# A minibinder against an immunity protein 63 domain

The target was an immunity protein 63 domain-containing protein from Alphaproteobacteria, and the starting design was a 91-residue minibinder. All structures and binding effects described here were computed, and however plausible, none was measured.

Target sequence: MNIPNEILTTYRRLSEKMNGQPSDFPLGTAPDNFGGRHLEVSEDGKMALVATDRGVETKRLETYSVDELMYWIFKSYANSKAFYRKNAQYDYVKSQEMALEEIGKVSVEWRERLRQEQSNDQS

Starting binder: MSYKEKIKEVKELEENVEKFSKDELIEKIRDLISDDDDEFAFDAARFIIREMEAGGEEPNEEEYEELRNFLRFLEQAFKHEEKKEEEEEEQ

Computed backbone of the complex, before any changes:
Amino acid sequence: MNIPNEILTTYRRLSEKMNGQPSDFPLGTAPDNFGGRHLEVSEDGKMALVATDRGVETKRLETYSVDELMYWIFKSYANSKAFYRKNAQYDYVKSQEMALEEIGKVSVEWRERLRQEQSNDQS
Amino acid sequence: MSYKEKIKEVKELEENVEKFSKDELIEKIRDLISDDDDEFAFDAARFIIREMEAGGEEPNEEEYEELRNFLRFLEQAFKHEEKKEEEEEEQ
Repeated sequence: MNIPNEILTTYRRLSEKMNGQPSDFPLGTAPDNFGGRHLEVSEDGKMALVATDRGVETKRLETYSVDELMYWIFKSYANSKAFYRKNAQYDYVKSQEMALEEIGKVSVEWRERLRQEQSNDQS
Repeated sequence: MSYKEKIKEVKELEENVEKFSKDELIEKIRDLISDDDDEFAFDAARFIIREMEAGGEEPNEEEYEELRNFLRFLEQAFKHEEKKEEEEEEQ
């Protein structure tokens, strides 16, 4: 399976904003164990983030937008970085605030979107 | 499993983390949290499991302490979810 170059290059550019250096695209194209997500790209350009657990599909997020795909990937990445930060205190509220800080390095719009998702505020 | 039951299970696991093998700990965490619960807590669990899988066969003391910290974090997340459910039921 080939991941479109647009996805790979976009990820590298955005990862540099978050980490200070570009990183390789983190997802494979085959199911991963425990809640791992993989990427499926159809011939018509639809992209899916697919989560599986113990061989069963548990979640599927689909889009035609590389920007939307990147939001989902970087939200997950920001959450993980915020939790694992050396100075993180494993405090749920503080870790959520740190995730907003991390994703905000990439996009102010994404920071606001994540903030609303964390509070369950809906317009 | 209700969030009250998840909170009890996570507290017991934290108190007894050294009694289980690495594989047993991973399976217990997988049973406690799913993508449908709290997305942030699930992302954190996924990260911890990958770190445990990348490490050696047995956790060292530093890894046990980090796992206990994660379980305390998970308890906070479940308490947050429990409170949300109670507020919704009061409507």

The binder's helix 3 lay along the target helix carrying Ser76, Asn79 and Phe83, with binder Phe40 reaching across to Tyr92, Ser95 and Gln96. Helix 4 covered the target's Phe83, Tyr90 and Tyr92. On the other side, helix 2 and the following loop formed salt bridges with the target's Arg37, Asp53 and Arg54.

Each variant was built on and compared with the best design so far, called the reference. Its substitutions were carried forward only if it outperformed that design.

## The Phe83 patch and the flank of helix 4

The first variant combined Glu27→Pro and Ala44→Thr. Glu27 had grazed the target's Arg54, while Ala44 rested on its Phe83. Predicted binding held. Pro27 made no lasting contact and binder Arg30 stopped packing on Arg54, but Thr44 stayed on Phe83, suggesting room for a small branched side chain there.

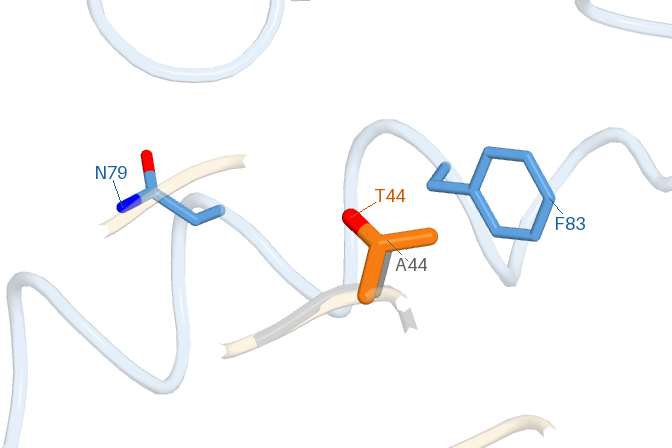
Ala44→Thr near target Asn79 and Phe83, with the old side chain in gray, the new one in orange and target residues in blue. Dashes in these pictures mark polar contacts in a single prediction; the discussion ignores those that don't recur across predictions.

Lys84→Arg changed a helix 4 residue that only brushed the target's Asn120. Against the reference, it likely tied on binding. Arg84 formed a salt bridge with target Asp121, but a charge pair at the rim competes with water, which may explain the lack of benefit.

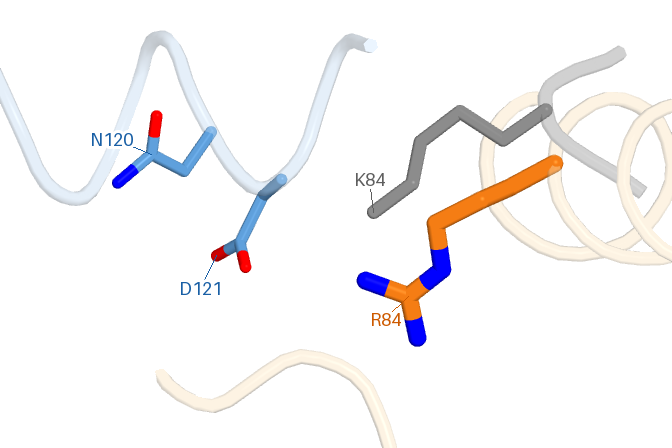
Lys84→Arg beside target Asn120 and Asp121.

Ala44→Trp put a much larger side chain where alanine had met the target's Phe83. The substitution was modelled as affinity-neutral. The pose shifted, Trp44 only skimmed target Ser80, and binder Glu39 lost its salt bridge to target Lys75. The indole apparently did not fit the alanine's place, and the complex adjusted at no net gain.

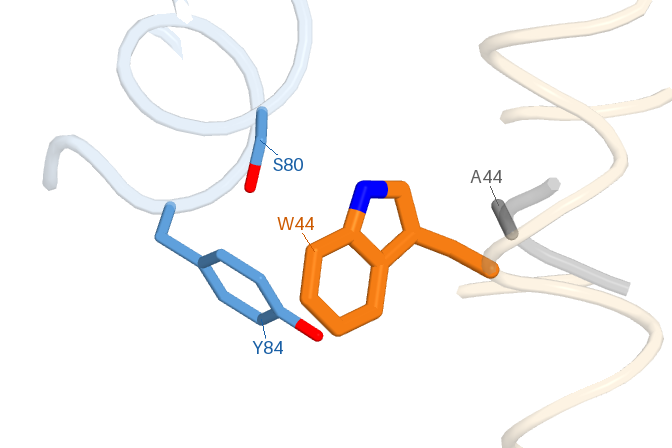
Ala44→Trp near target Ser80 and Tyr84, with the old binder laid onto the new pose.

Asn69→Arg replaced a residue packed against the target's Tyr90. The computed effect on binding was neutral. Arg69 leaned on the same ring, so this contact seemed to accept either polar side chain.

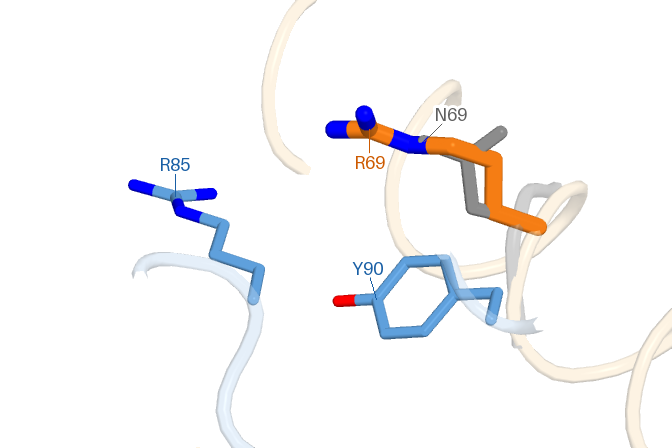
Asn69→Arg with target Arg85 and Tyr90.

## Helix 2 and the aromatic contacts of helices 3 and 4

Arg30→Tyr came with Asp38→Gly. Arg30 had packed on the target's Phe34 and Arg54 and paired with Asp53, while Asp38 had hydrogen-bonded to target Tyr92. The variant was expected to grip about as tightly as the reference. Tyr30 hydrogen-bonded to Asp53 and the surrounding target backbone, whereas Gly38 lost contact. A gain at one site may have offset a loss at the other.

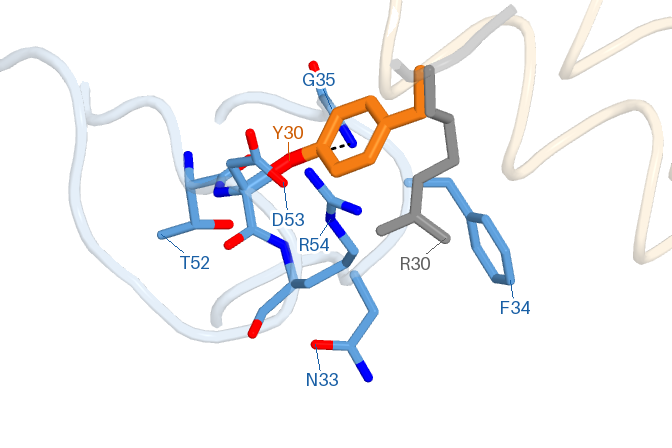
Arg30→Tyr among target Phe34, Gly35, Thr52, Asp53 and Arg54.

Glu27→Tyr and Phe73→Ala altered the light touch on target Arg54 and a ring set among target Phe83, Tyr90 and Tyr92. Predicted binding stayed about level. Tyr27 found no partner, Ala73 kept Phe83 and Tyr90 but not Tyr92, and binder Glu39 gained a salt bridge to target Lys59. The contacts do not readily explain why removing the ring cost so little.

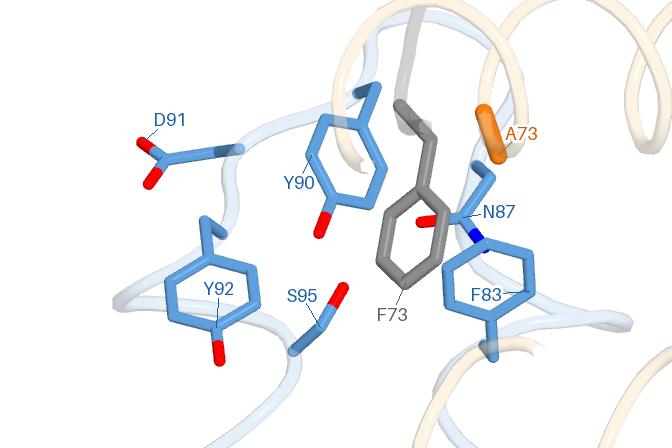
Phe73→Ala facing target Phe83, Tyr90 and Tyr92.

Arg46→Gln and Phe47→Val changed neighbors in helix 3. Arg46 had packed on the target's Gly35 and hydrogen-bonded to Ser76, close to the like-charged Arg37, and Phe47 had lain on target Ser80 and Tyr84. The pair likely won on binding and became the reference. Gln46 lightly touched Gly35 and Gly36, Val47 added target Phe83 to its partners, and binder Glu51 gained a hydrogen bond to Tyr84. Relief of charge repulsion and a closer fit of valine are both plausible causes, but neither substitution was tested alone.

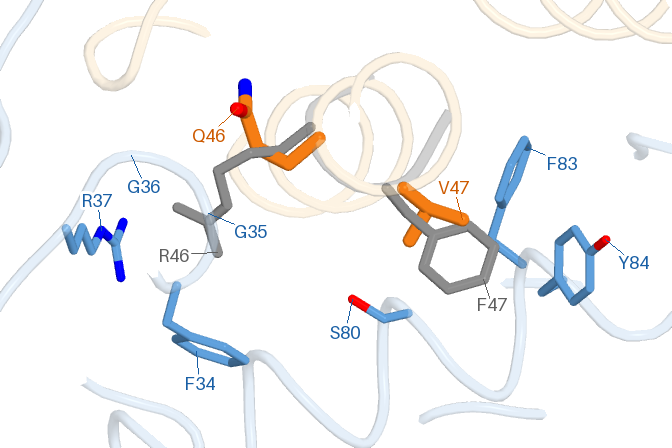
Arg46→Gln and Phe47→Val with target Gly35, Gly36, Arg37, Ser80, Phe83 and Tyr84.

## The binder loop and its surroundings

Asp38→Met was paired with Val47→Ala. Asp38 had hydrogen-bonded to the target's Tyr92, and Val47 had touched its Ser80, Phe83 and Tyr84. In the model, the variant was affinity-neutral. Met38 only grazed Tyr92 and Ala47 kept just Tyr84, while binder Phe40 reached target Ala99. Neither the hydrogen bond nor valine's extra packing appeared essential.

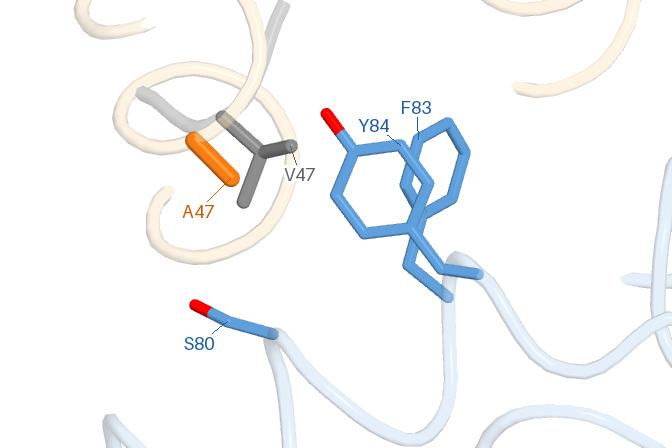
Val47→Ala beside target Ser80, Phe83 and Tyr84.

Asp35→Asn and Ile48→Val altered a loop residue salt-bridged to the target's Arg37 and Lys59 and a helix residue packed on its Phe83. The computed verdict was neutral. Asn35 gave up the salt bridges but hydrogen-bonded to target Thr58, and Val48 still met Phe83. The loop's charge pairs were probably worth little.

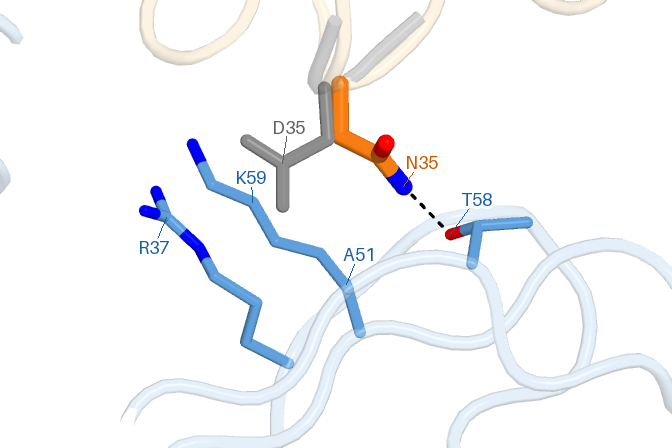
Asp35→Asn near target Arg37, Ala51, Thr58 and Lys59.

Glu39→Lys came with Glu88→Asp. Glu39 had paired with the target's Arg37 and Lys75 while lying near Glu117, and Glu88 had skimmed target Ser123. The predicted grip was about the same. Lys39 only brushed target Gln122, and Asp88 brushed Asn120. Binder Asp35 lost its salt bridges while Asp37 gained one to target Lys59, suggesting that the loop could compensate by trading partners.

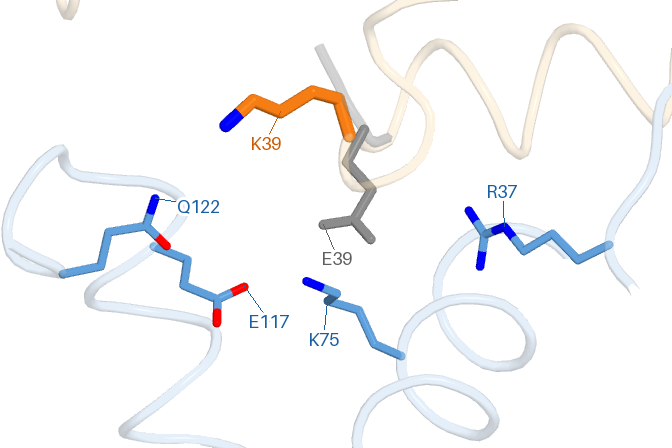
Glu39→Lys with target Arg37, Lys75, Glu117 and Gln122.

## Around the target's Tyr92 and along helix 4

His80→Arg replaced a residue packed on the target's Tyr92. Modelled binding held steady. Arg80 packed there too, its flat guanidinium group perhaps serving much as the imidazole had.

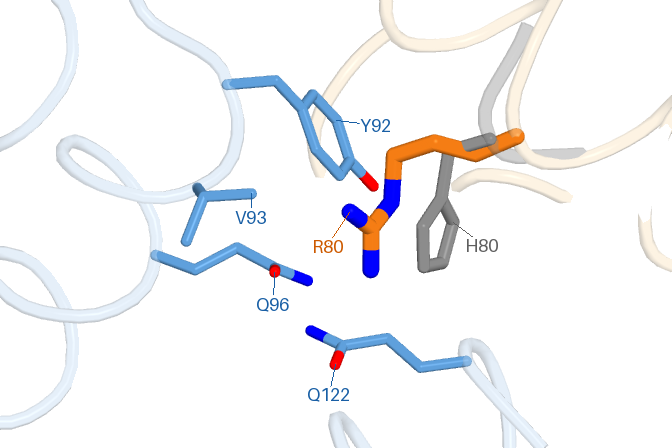
His80→Arg beside target Tyr92, Val93, Gln96 and Gln122.

Glu62→Asp shortened a helix 4 residue that had no consistent contact with the target. It likely tied with the reference on binding. Asp62 also stayed clear, so the interface probably felt little of this conservative change.

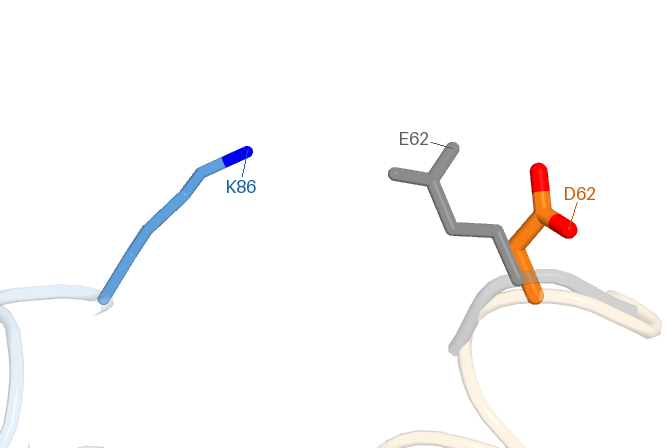
Glu62→Asp and target Lys86.

Ala41→Ile enlarged a helix 3 residue that likewise had no consistent target contact. It was predicted to enhance affinity greatly, and it joined the reference. Ile41 itself barely reached the target's Tyr92. Elsewhere, binder Phe42 and Gln46 settled on target Gly36 and Arg30 packed on Arg54, while Asp35 lost its salt bridges. So faint a direct contact does not explain the size of the gain, though the larger side chain may have filled space within the binder and reseated helix 3.

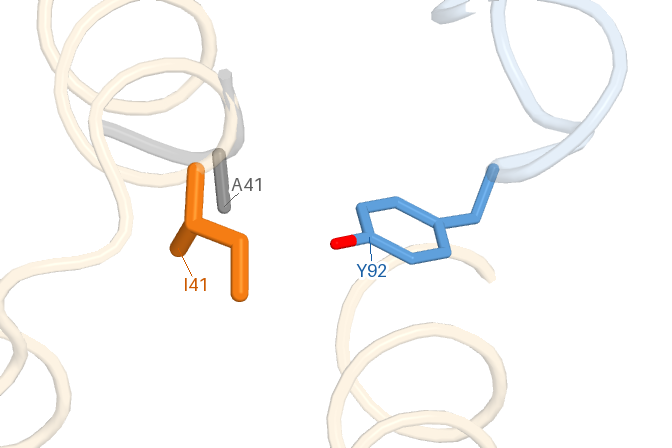
Ala41→Ile near target Tyr92.

## The Arg54 edge and the contacts opposite it

Glu27→Arg and Asp31→Glu changed residues that were both now salt-bridged to the target's Arg54. The computed effect on binding was unfavorable. Arg27 merely grazed Arg54 and Glu31 lost contact. Replacing this acidic pairing with a nearby positive charge probably hurt, although the share of each substitution is unknown.

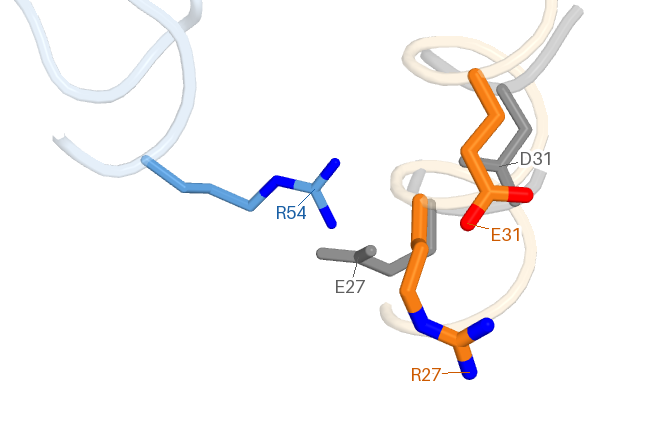
Glu27→Arg and Asp31→Glu beside target Arg54.

Glu27→Asp came with Phe40→Leu. Glu27 had paired with the target's Arg54, and Phe40 had packed among its Asn79, Phe83, Tyr92, Ser95 and Gln96. The variant was expected to grip more tightly, and both substitutions were carried forward. Asp27 kept the salt bridge, and Leu40 kept the packing except with Phe83. Leucine may suit the pocket better, or the shorter acid may pair with less loss of flexibility; the variant could not separate the two.

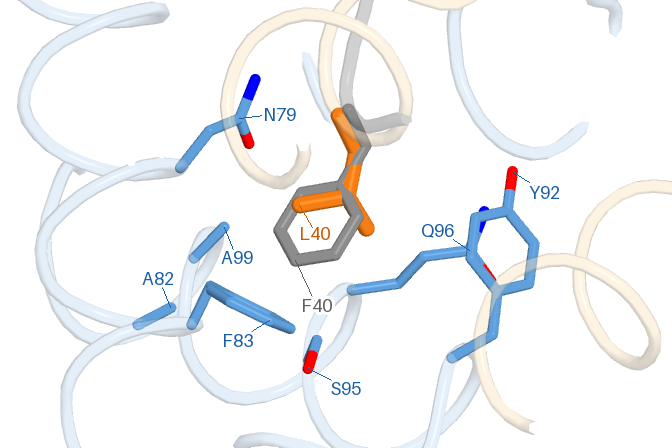
Phe40→Leu among target Asn79, Phe83, Tyr92, Ser95 and Gln96.

Arg30→Leu was combined with Glu66→Lys. Arg30 had lain against the target's Asp53 and Arg54, and Glu66 had hydrogen-bonded to its Tyr90. Predicted binding worsened. Leu30 packed on target Phe34 and Asp53, Lys66 scarcely touched Tyr90, and binder Asp43 lost a salt bridge to target Arg37. The missing polar bonds could be responsible, as could leucine's inability to hydrogen-bond, which sets it apart from the arginine and tyrosine tolerated at position 30.

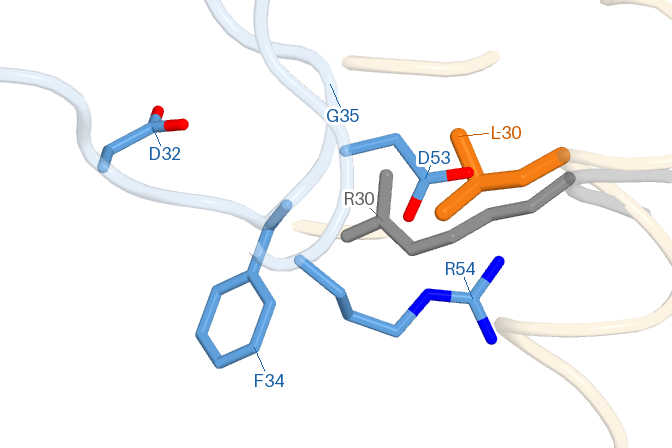
Arg30→Leu near target Phe34, Asp53 and Arg54.

Asp37→Tyr and Glu88→Met replaced peripheral acids, the first brushing the target's Lys59 and Ser123 and the second its Asn120 and Asp121. Against the reference, the pair likely lost on binding. Neither new side chain held a contact. Such faint lost contacts explain little, although leaving hydrophobic groups in solvent may have contributed.

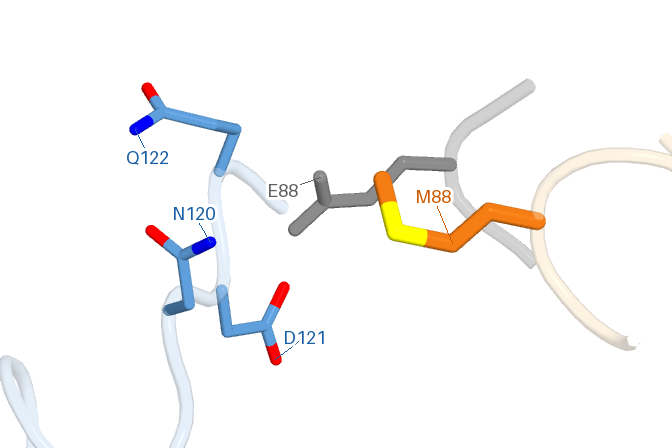
Glu88→Met near target Asn120, Asp121 and Gln122.

Asp27→Glu and Leu40→Asn altered the salt bridge to target Arg54 and the residue enclosed by target Asn79, Tyr92, Ser95 and Gln96. The variant was modelled as strongly affinity-reducing. Glu27 only skimmed Arg54, while Asn40 hydrogen-bonded to Asn79 but withdrew from Ser95 and Gln96. Since earlier references had carried Glu27, the small polar residue in the pocket is the likelier cause, though it was not isolated.

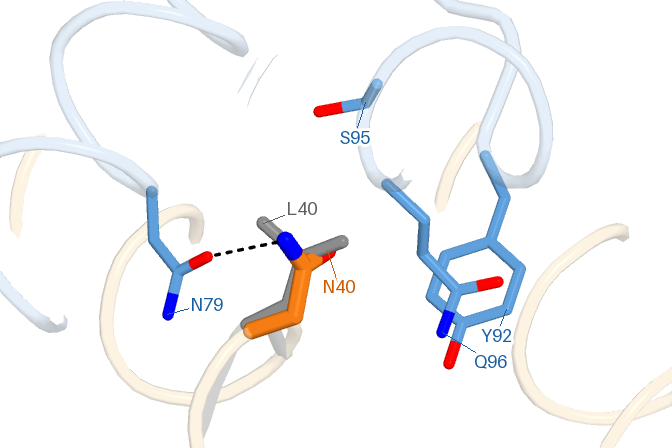
Leu40→Asn facing target Asn79, Tyr92, Ser95 and Gln96.

Asp27→Arg and Glu66→Phe replaced the acids bonded to the target's Arg54 and Tyr90, respectively. The computed effect on binding was highly unfavorable. Arg27 made no lasting contact, Phe66 only grazed target Phe83, and binder Asp43 again lost its salt bridge to target Arg37. Charge repulsion at Arg54 and loss of the Tyr90 hydrogen bond may both have contributed.

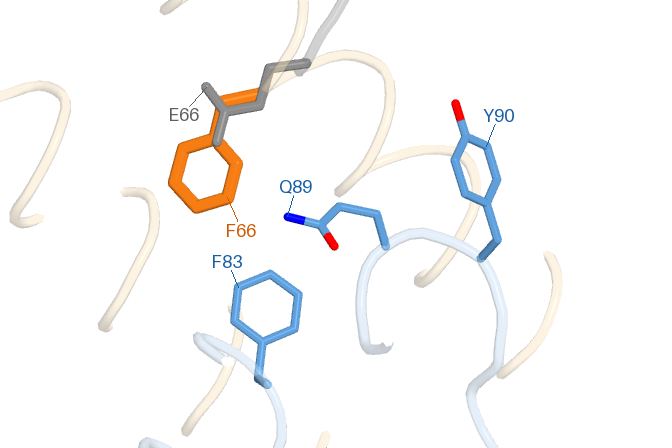
Glu66→Phe near target Phe83, Gln89 and Tyr90.

## The resulting complex

The best design carried Glu27→Asp, Phe40→Leu, Ala41→Ile, Arg46→Gln and Phe47→Val. It was predicted to bind far better than the starting design, and its interface was modelled with confidence.

Final binder: MSYKEKIKEVKELEENVEKFSKDELIDKIRDLISDDDDELIFDAAQVIIREMEAGGEEPNEEEYEELRNFLRFLEQAFKHEEKKEEEEEEQ

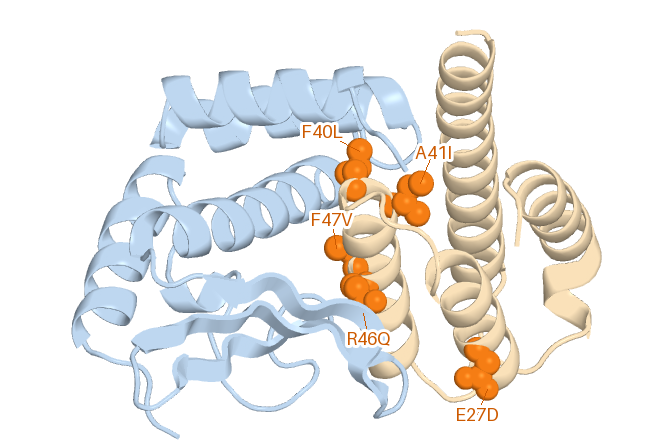
The whole final complex, with the target in pale blue, the binder in pale orange and side chains that differ from the start as orange spheres.

## What the target wants from a binder

The predictions favor a helix 3 of moderately sized hydrophobic residues against the target's Asn79–Gln96 surface. Binder position 40 suited leucine or phenylalanine, while asparagine accompanied a large loss. Isoleucine at 41 gave the only improvement traceable to a single substitution, probably indirectly. Glutamine at 46 with valine or alanine at 47 was preferred to the original arginine and phenylalanine, and extra bulk at 44 gained nothing. Binder helix 4 completed the cover over target Phe83, Tyr90 and Tyr92, tolerating changes at 69, 73 and 80.

Around this core, the predictions favor acids at binder positions 27 and 31 facing target Arg54, glutamate at 66 for Tyr90, and a side chain able to hydrogen-bond at 30. Binder Asp43, never varied, bonded to target Arg37, Ser76 and Asn79. The evidence for 27, 30, 31 and 66 came from paired substitutions, and the starting design tolerated uncharged residues at 27.

The predictions argue against arginine at 27, a small polar residue at 40, loss of the acid at 66, and replacing both peripheral acids at 37 and 88 with hydrophobic residues. Adding or rearranging salt bridges at the rim brought no predicted benefit.